Scientist: The target is an AB hydrolase-1 domain-containing protein from Thermus.

Target sequence: MAFAEGALDALKVAFQEGARSLVLLSPVLFRDALLSARLGALRFGLERGGVEGFARVGRALFFGALSAGSEEVYEAWKEGLSEAGLWRWLGRLEALADERRWLRGTAARVLVVQGALDAFTPPLHGAKVADFAKGEALRFVVDEAGHLVPWEAQEEVRDLVADFLLGEGFRPLPGGLAL

Starting minibinder: MFRRIRLIPYRRDRDGRGLVEVYEFEYEYRRSRPRFRSPREFVRAFVRELRRPLRSAGIDLPVNFPLDMFDPR

Here is the predicted structure of the unmutated complex.
């Protein structure tokens, strides 16, 4: 299982060791023009306003329109930021190649989970990641959550991941419809 | 309060045969507020609680959850 930019290392391990299942939470595996522009905005915020400048841009990108309960996550996230850590993080992401190619080399079942309010790597970004999966791929979008979906929706994401890894089926609510 | 989780129908076949299933899955969870004060405390607890049922099933889950943005330790 991997979160965000951790997806690359998890993909390499899955390819090398022949993993059966792979879980990607808000994966960051490639840069398009929009993600590059978002990284540029985050860098500008950090250059001009330090941690607070970064956090102001990050509020919009990682959280979008804040949902109920995500304000506390935003404040805890912001409080934990390190200026030195932000420079390392930016350097890592700005050097990112298109690493989706690793998904072509594994037959693992792939789960992608994203927040609906993620403006850094929006749901369409996760779709473009899942397109590279060679085996089964499942995508979930969690309403009222952003880029930090495992923190903003802790129990929901934990249960989805456990159900996927234990091989249990995802059941519709009573009265669910199929066409 | 409940949160909705949508399964996005998806198939690898891109020649227009897409997934034919046209319904929504809703998972309903009681919203819990985070009690953790730091990103590291959150990750530690999240991974611990996730691993519990997996260990009972004999699954050892490798986790890559970068903390580069945050204070070391």
């Amino acid at each position: 299982m991997a979160f965000a930019e951790g997806a690359l290392d998890a993909l390499k391990v899955a390819f090398q060791e022949g993993a059966r299942s792979l879980v990607l939470l808000s994966p960051v595996l490639f840069r398009d023009a929009l993600l590059s522009a978002r990284l540029g905005a985050l860098r500008f915020g950090l250059e001009r306003g330090g941690v607070e400048g970064f956090a102001r841009v990050g509020r919009a990108l990682f959280f979008g329109a804040l949902s109920a309960g995500s304000e506390e996550v935003y404040e805890a996230w912001k409080e934990g930021l390190s200026e030195a850590g932000l420079w390392r993080w930016l350097g890592r992401l700005e050097a990112l190649a298109d690493e989706r190619r690793w998904l072509r080399g594994t037959a693992a079942r792939v789960l992608v989970v994203q927040g609906a309010l993620d403006a850094f790597t929006p749901p369409l970004h996760g779709a473009k990641v899942a397109d590279f999966a060679k085996g089964e791929a499942l995508r979930f979008v969690v309403d009222e959550a952003g880029h930090l979906v495992p923190w903003e929706a802790q129990e929901e994401v934990r249960d989805l991941v456990a159900d996927f890894l234990l091989g249990e089926g995802f059941r519709p609510l009573p009265g669910g419809l199929a066409l | 309060m409940f949160r909705r989780i949508r399964l996005i129908p998806y198939r690898r076949d891109r020649d227009g045969r897409g997934l034919v299933e046209v319904y929504e899955f809703e998972y309903e969870y009681r919203r819990s507020r985070p009690r953790f004060r730091s990103p590291r405390e959150f990750v530690r607890a999240f991974v611990r609680e996730l691993r519990r049922p997996l260990r009972s099933a004999g699954i050892d889950l490798p986790v890559n959850f970068p903390l580069d943005m945050f204070d070391p330790r």

Colleague: All structures and outcomes here come from comparing computed predictions, and none is measured.

Scientist: What does Y10→R do in the binder's first strand?

Colleague: Predicted affinity is about the same, so Y10 stays. Tyrosine lies against target A130, D131 and A137. Arginine keeps A137 and hydrogen-bonds to the backbone of D131, A133 and G135, perhaps compensating for the ring.

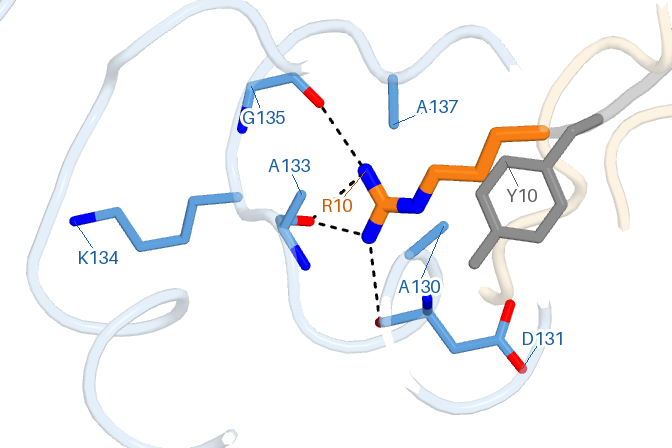
Y10→R near target D131, A133 and A137, with the old side chain gray, the new orange and target residues blue. Here and below, any dashes link polar atoms that lie close in one sampled model; only those that persist from model to model count as bonds in the text.

Scientist: And S32→D, in the loop after the second strand?

Colleague: It leaves predicted affinity level and is dropped. Serine only grazes target E155, and aspartate finds no lasting partner.

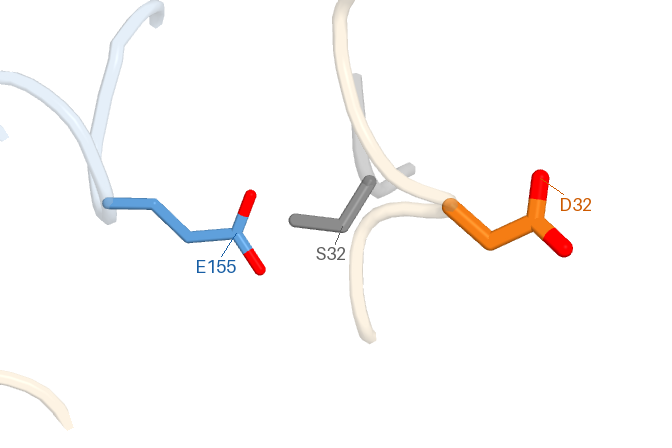
S32→D beside target E155.

Scientist: What about I8→F in the first strand?

Colleague: Predicted affinity is higher, making this the best design so far. Both residues pair with the backbone of target R139 and rest against R139 and V141. The larger ring may cover that surface better, and nearby binder L7 gains contact with target L138.

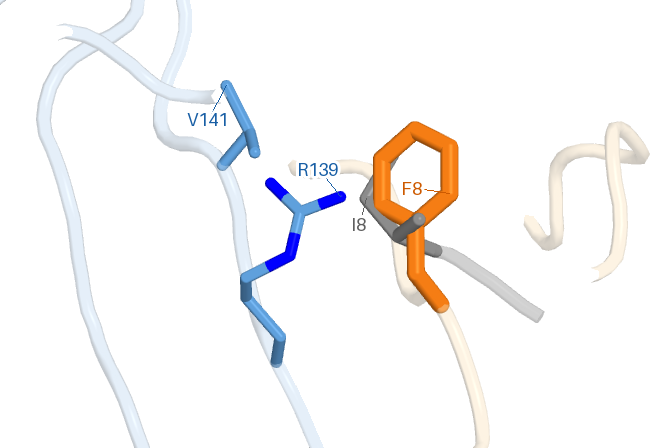
I8→F beside target R139 and V141.

Scientist: Keeping F8, what happens with P9→V next door?

Colleague: This gives higher predicted affinity, and V9 is carried forward. Proline hardly reaches target A137 and L138, whereas valine settles against L138. Valine also suits strand geometry better, which may help.

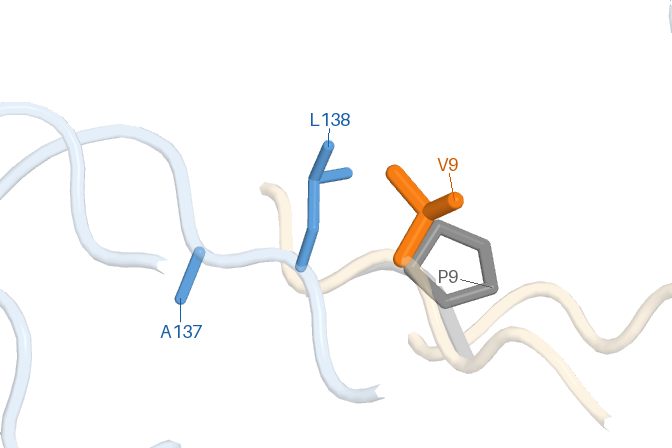
P9→V near target A137 and L138.

Scientist: Does adding a hydroxyl, F8→Y, matter?

Colleague: Predicted affinity hardly moves, so F8 remains. Tyrosine keeps the same contacts with target R139 and V141, suggesting that the ring is what counts.

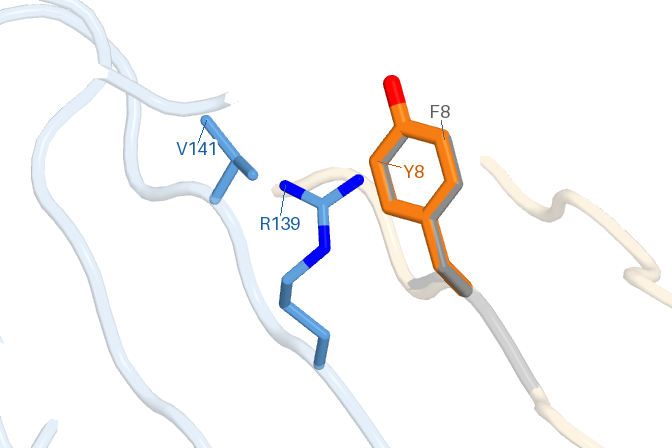
F8→Y alongside target R139 and V141.

Scientist: How does I5→R fare, earlier in that strand?

Colleague: Predicted affinity is far lower, and I5 stays. Isoleucine nestles against target F140, V142 and E156. Arginine forms a salt bridge with E156 and touches L160, but loses F140 and V142. A charge pair apparently cannot replace that hydrophobic fit.

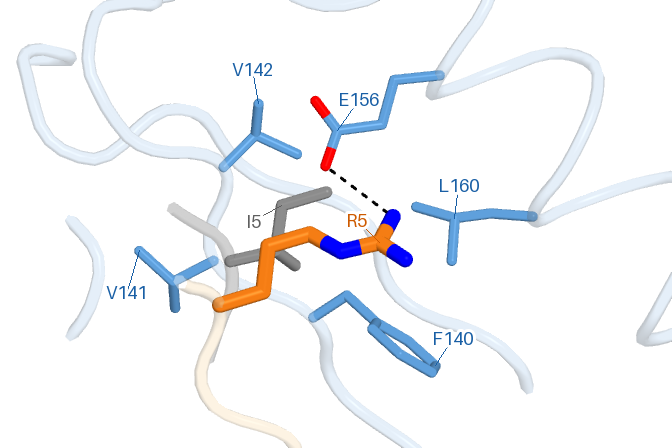
I5→R among target F140, V142, E156 and L160.

Scientist: And its neighbor, R6→I?

Colleague: There is no real shift in predicted affinity, so R6 stays. The salt bridge to target D143 disappears while the backbone bond to V141 survives, so the bridge seems dispensable.

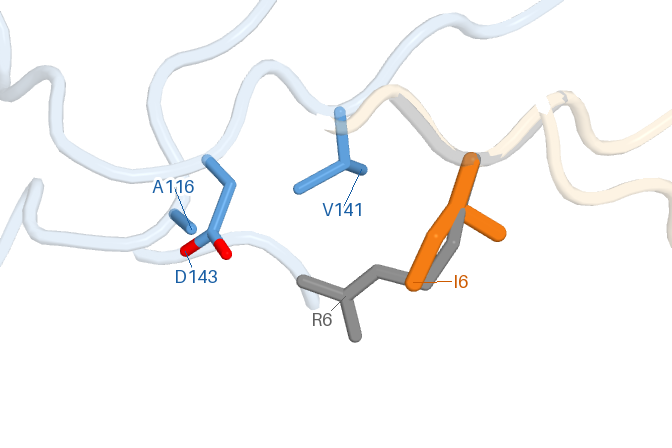
R6→I near target V141 and D143.

Scientist: What if F8→I restores isoleucine, with V9 now present?

Colleague: Predicted affinity is lower than for the best design so far, which keeps F8. Isoleucine holds on to target R139 but here loses V141, consistent with a ring spanning the pair better.

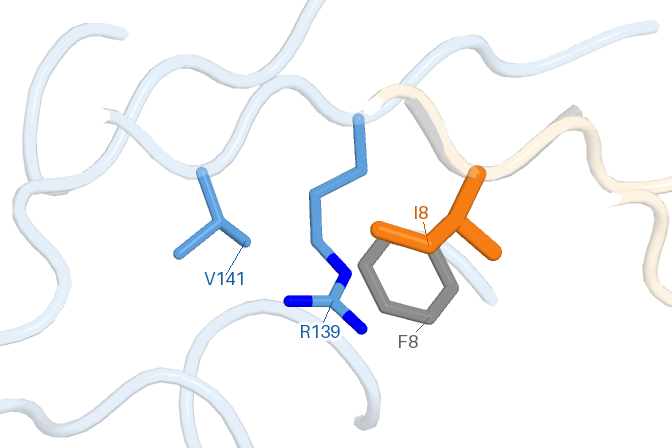
F8→I beside target R139 and V141.

Scientist: Suppose Y10→D comes with Y27→F, one in each strand?

Colleague: That design has lower predicted affinity, and both tyrosines stay. Aspartate gives up packing against target A130, D131 and A137 and puts a negative charge near D131. Phenylalanine loses the hydrogen bond to target D159 and the surrounding helix contacts. Either change could be responsible.

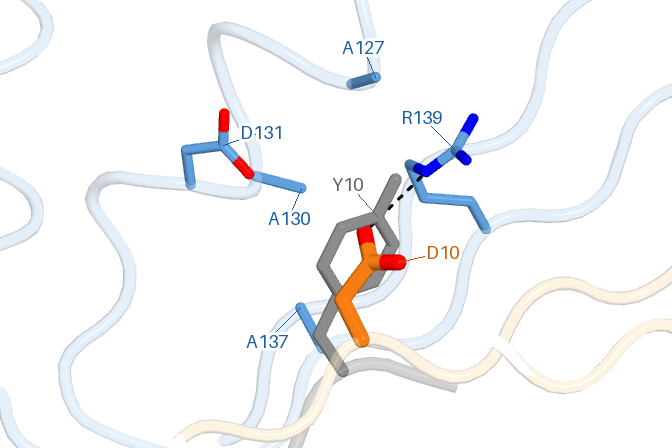
Y10→D near target A130, D131 and A137.

Scientist: How about G18→L in the second strand with Y29→R in the following loop?

Colleague: Together they give higher predicted affinity and become part of the best design so far. Leucine just brushes target D131, where glycine has no stable contact. Arginine replaces tyrosine's packing against target E156 with a salt bridge. That suits an acidic helix, though neither change can be credited alone.

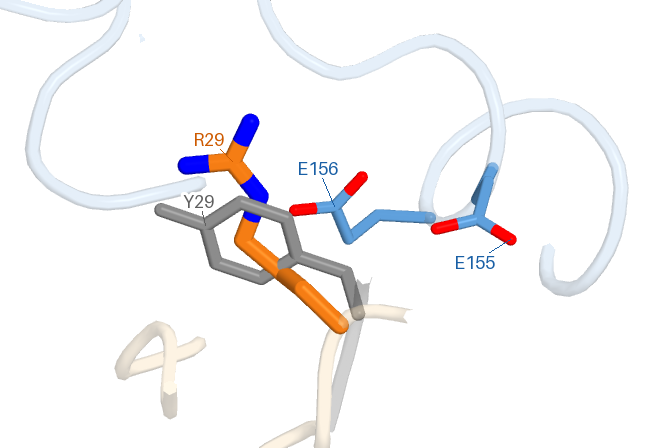
Y29→R beside target E155 and E156.

Scientist: What do F65→W and D71→R do in the binder's tail?

Colleague: Predicted affinity is similar, and neither is kept. Tryptophan adds target M1 and L25 to the existing F3 and P150 contacts. Arginine trades hydrogen bonds with target S82, G85 and R88 for ones with E79 and G80. The two effects cannot be separated.

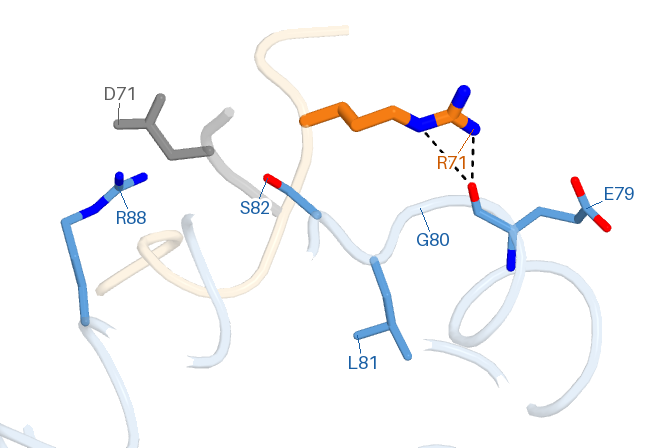
D71→R near target E79, G80, S82 and R88.

Scientist: And Y27→H in the second strand?

Colleague: It makes little difference to predicted affinity, so Y27 stays. Histidine likewise lies against target E155, E156 and D159 and hydrogen-bonds to D159, so either polar ring seems to serve.

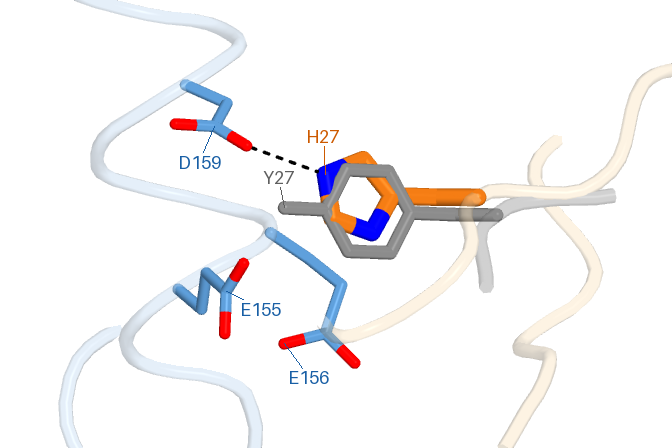
Y27→H beside target E155, E156 and D159.

Scientist: What about pairing F8→Y with F36→Y, in the loop before the binder's helix?

Colleague: Predicted affinity holds steady, and both phenylalanines remain. Y8 again preserves the contacts with target R139 and V141, while Y36 keeps target W151 but lets go of Q154.

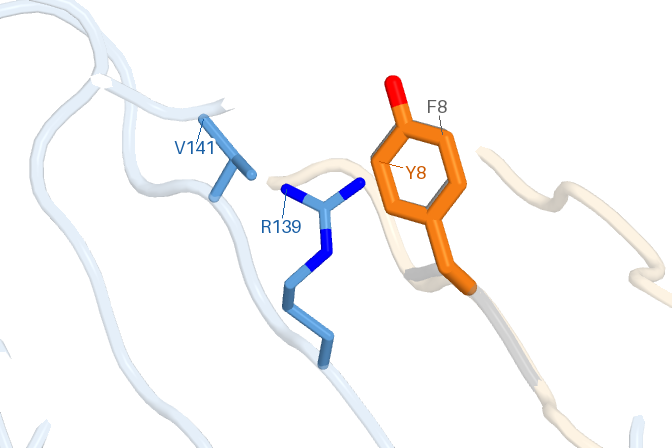
F8→Y with target R139 and V141.

Scientist: How does Y27→W fare with F46→G in the binder's helix?

Colleague: Predicted affinity is much lower, and both are rejected. Glycine removes a ring seated against target M1, P150, V157 and R158, and may loosen the binder's helix. Tryptophan reaches target L160 but loses the D159 hydrogen bond. The missing F46 ring is a plausible cause, though it is not isolated.

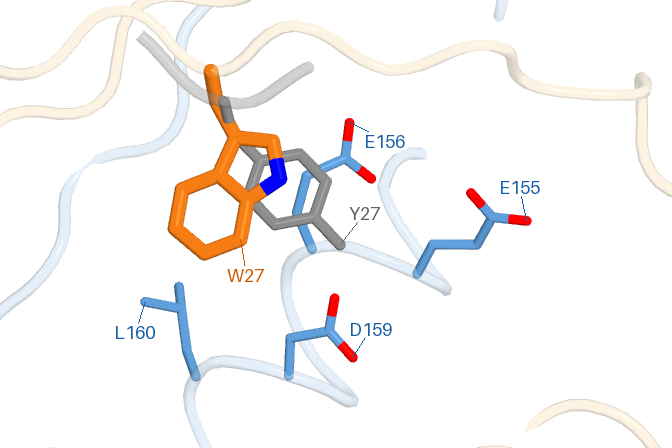
Y27→W near target E156, D159 and L160.

Scientist: And P34→A, in the loop before that helix?

Colleague: Predicted affinity is essentially unchanged, so P34 stays. Its hydrogen bond to target Q154 uses the binder's backbone, which alanine supplies too.

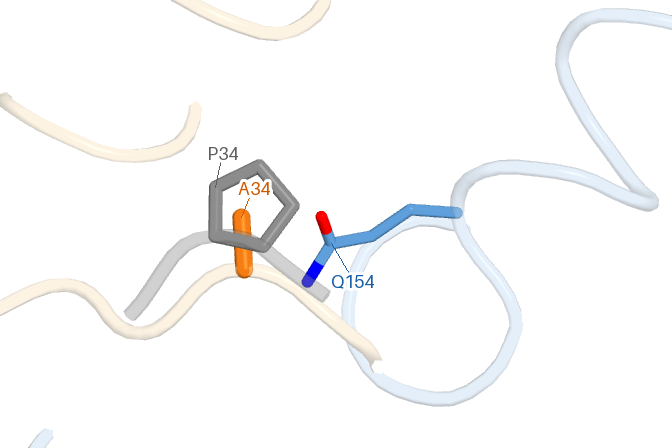
P34→A beside target Q154.

Scientist: What does N64→L do in the tail?

Colleague: The design is comparable in predicted affinity, and N64 remains. Both residues pair with the backbone of target M1 and F3 and touch A2. Leucine swaps target G6 for D9 and A10 without evident benefit.

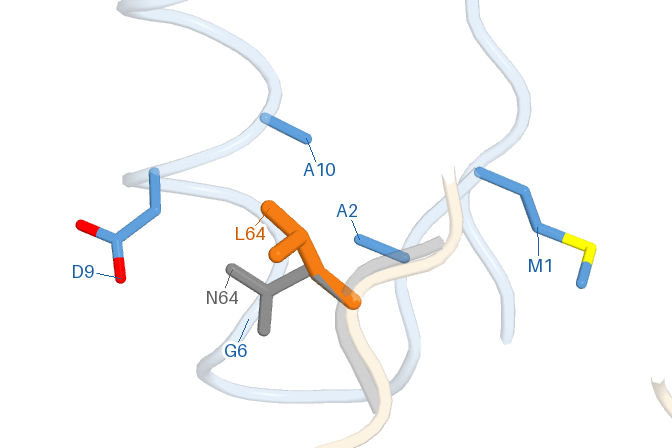
N64→L near target A2, G6, D9 and A10.

Scientist: Which design is best overall?

Colleague: The one carrying I8→F, P9→V, G18→L and Y29→R, with far higher predicted affinity than the start: MFRRIRLFVYRRDRDGRLLVEVYEFEYERRRSRPRFRSPREFVRAFVRELRRPLRSAGIDLPVNFPLDMFDPR

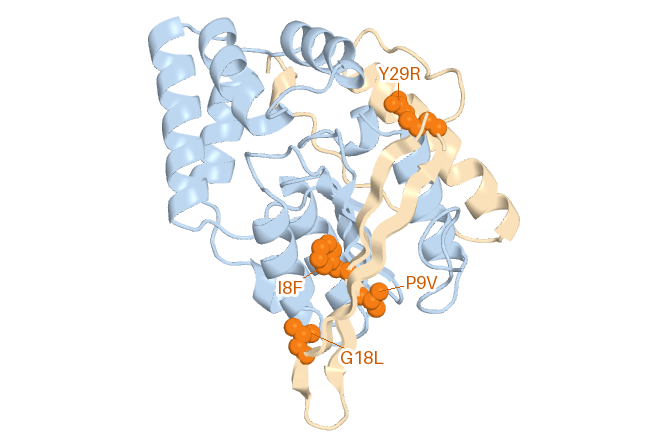
The final complex, with the target pale blue, the binder pale orange and side chains differing from the start as orange spheres.

Scientist: So what does this target want from a binder?

Colleague: The predictions favor a strand paired along target A137 to D143, with hydrophobic isoleucine at binder position 5, an aromatic ring at 8 and valine rather than proline at 9. Facing the acidic target E155, E156 and D159, tyrosine or histidine serves at binder position 27. Paired changes also support keeping binder F46 against the patch around target P150 and V157, and adding binder R29 together with L18.

Binder positions 6, 34 and 64 tolerate the changes tried, probably because their backbone bonds persist. The predictions argue against arginine at 5 and, less certainly, against an acid at 10 near target D131, losing the hydrogen bond at 27, or stripping the ring from 46.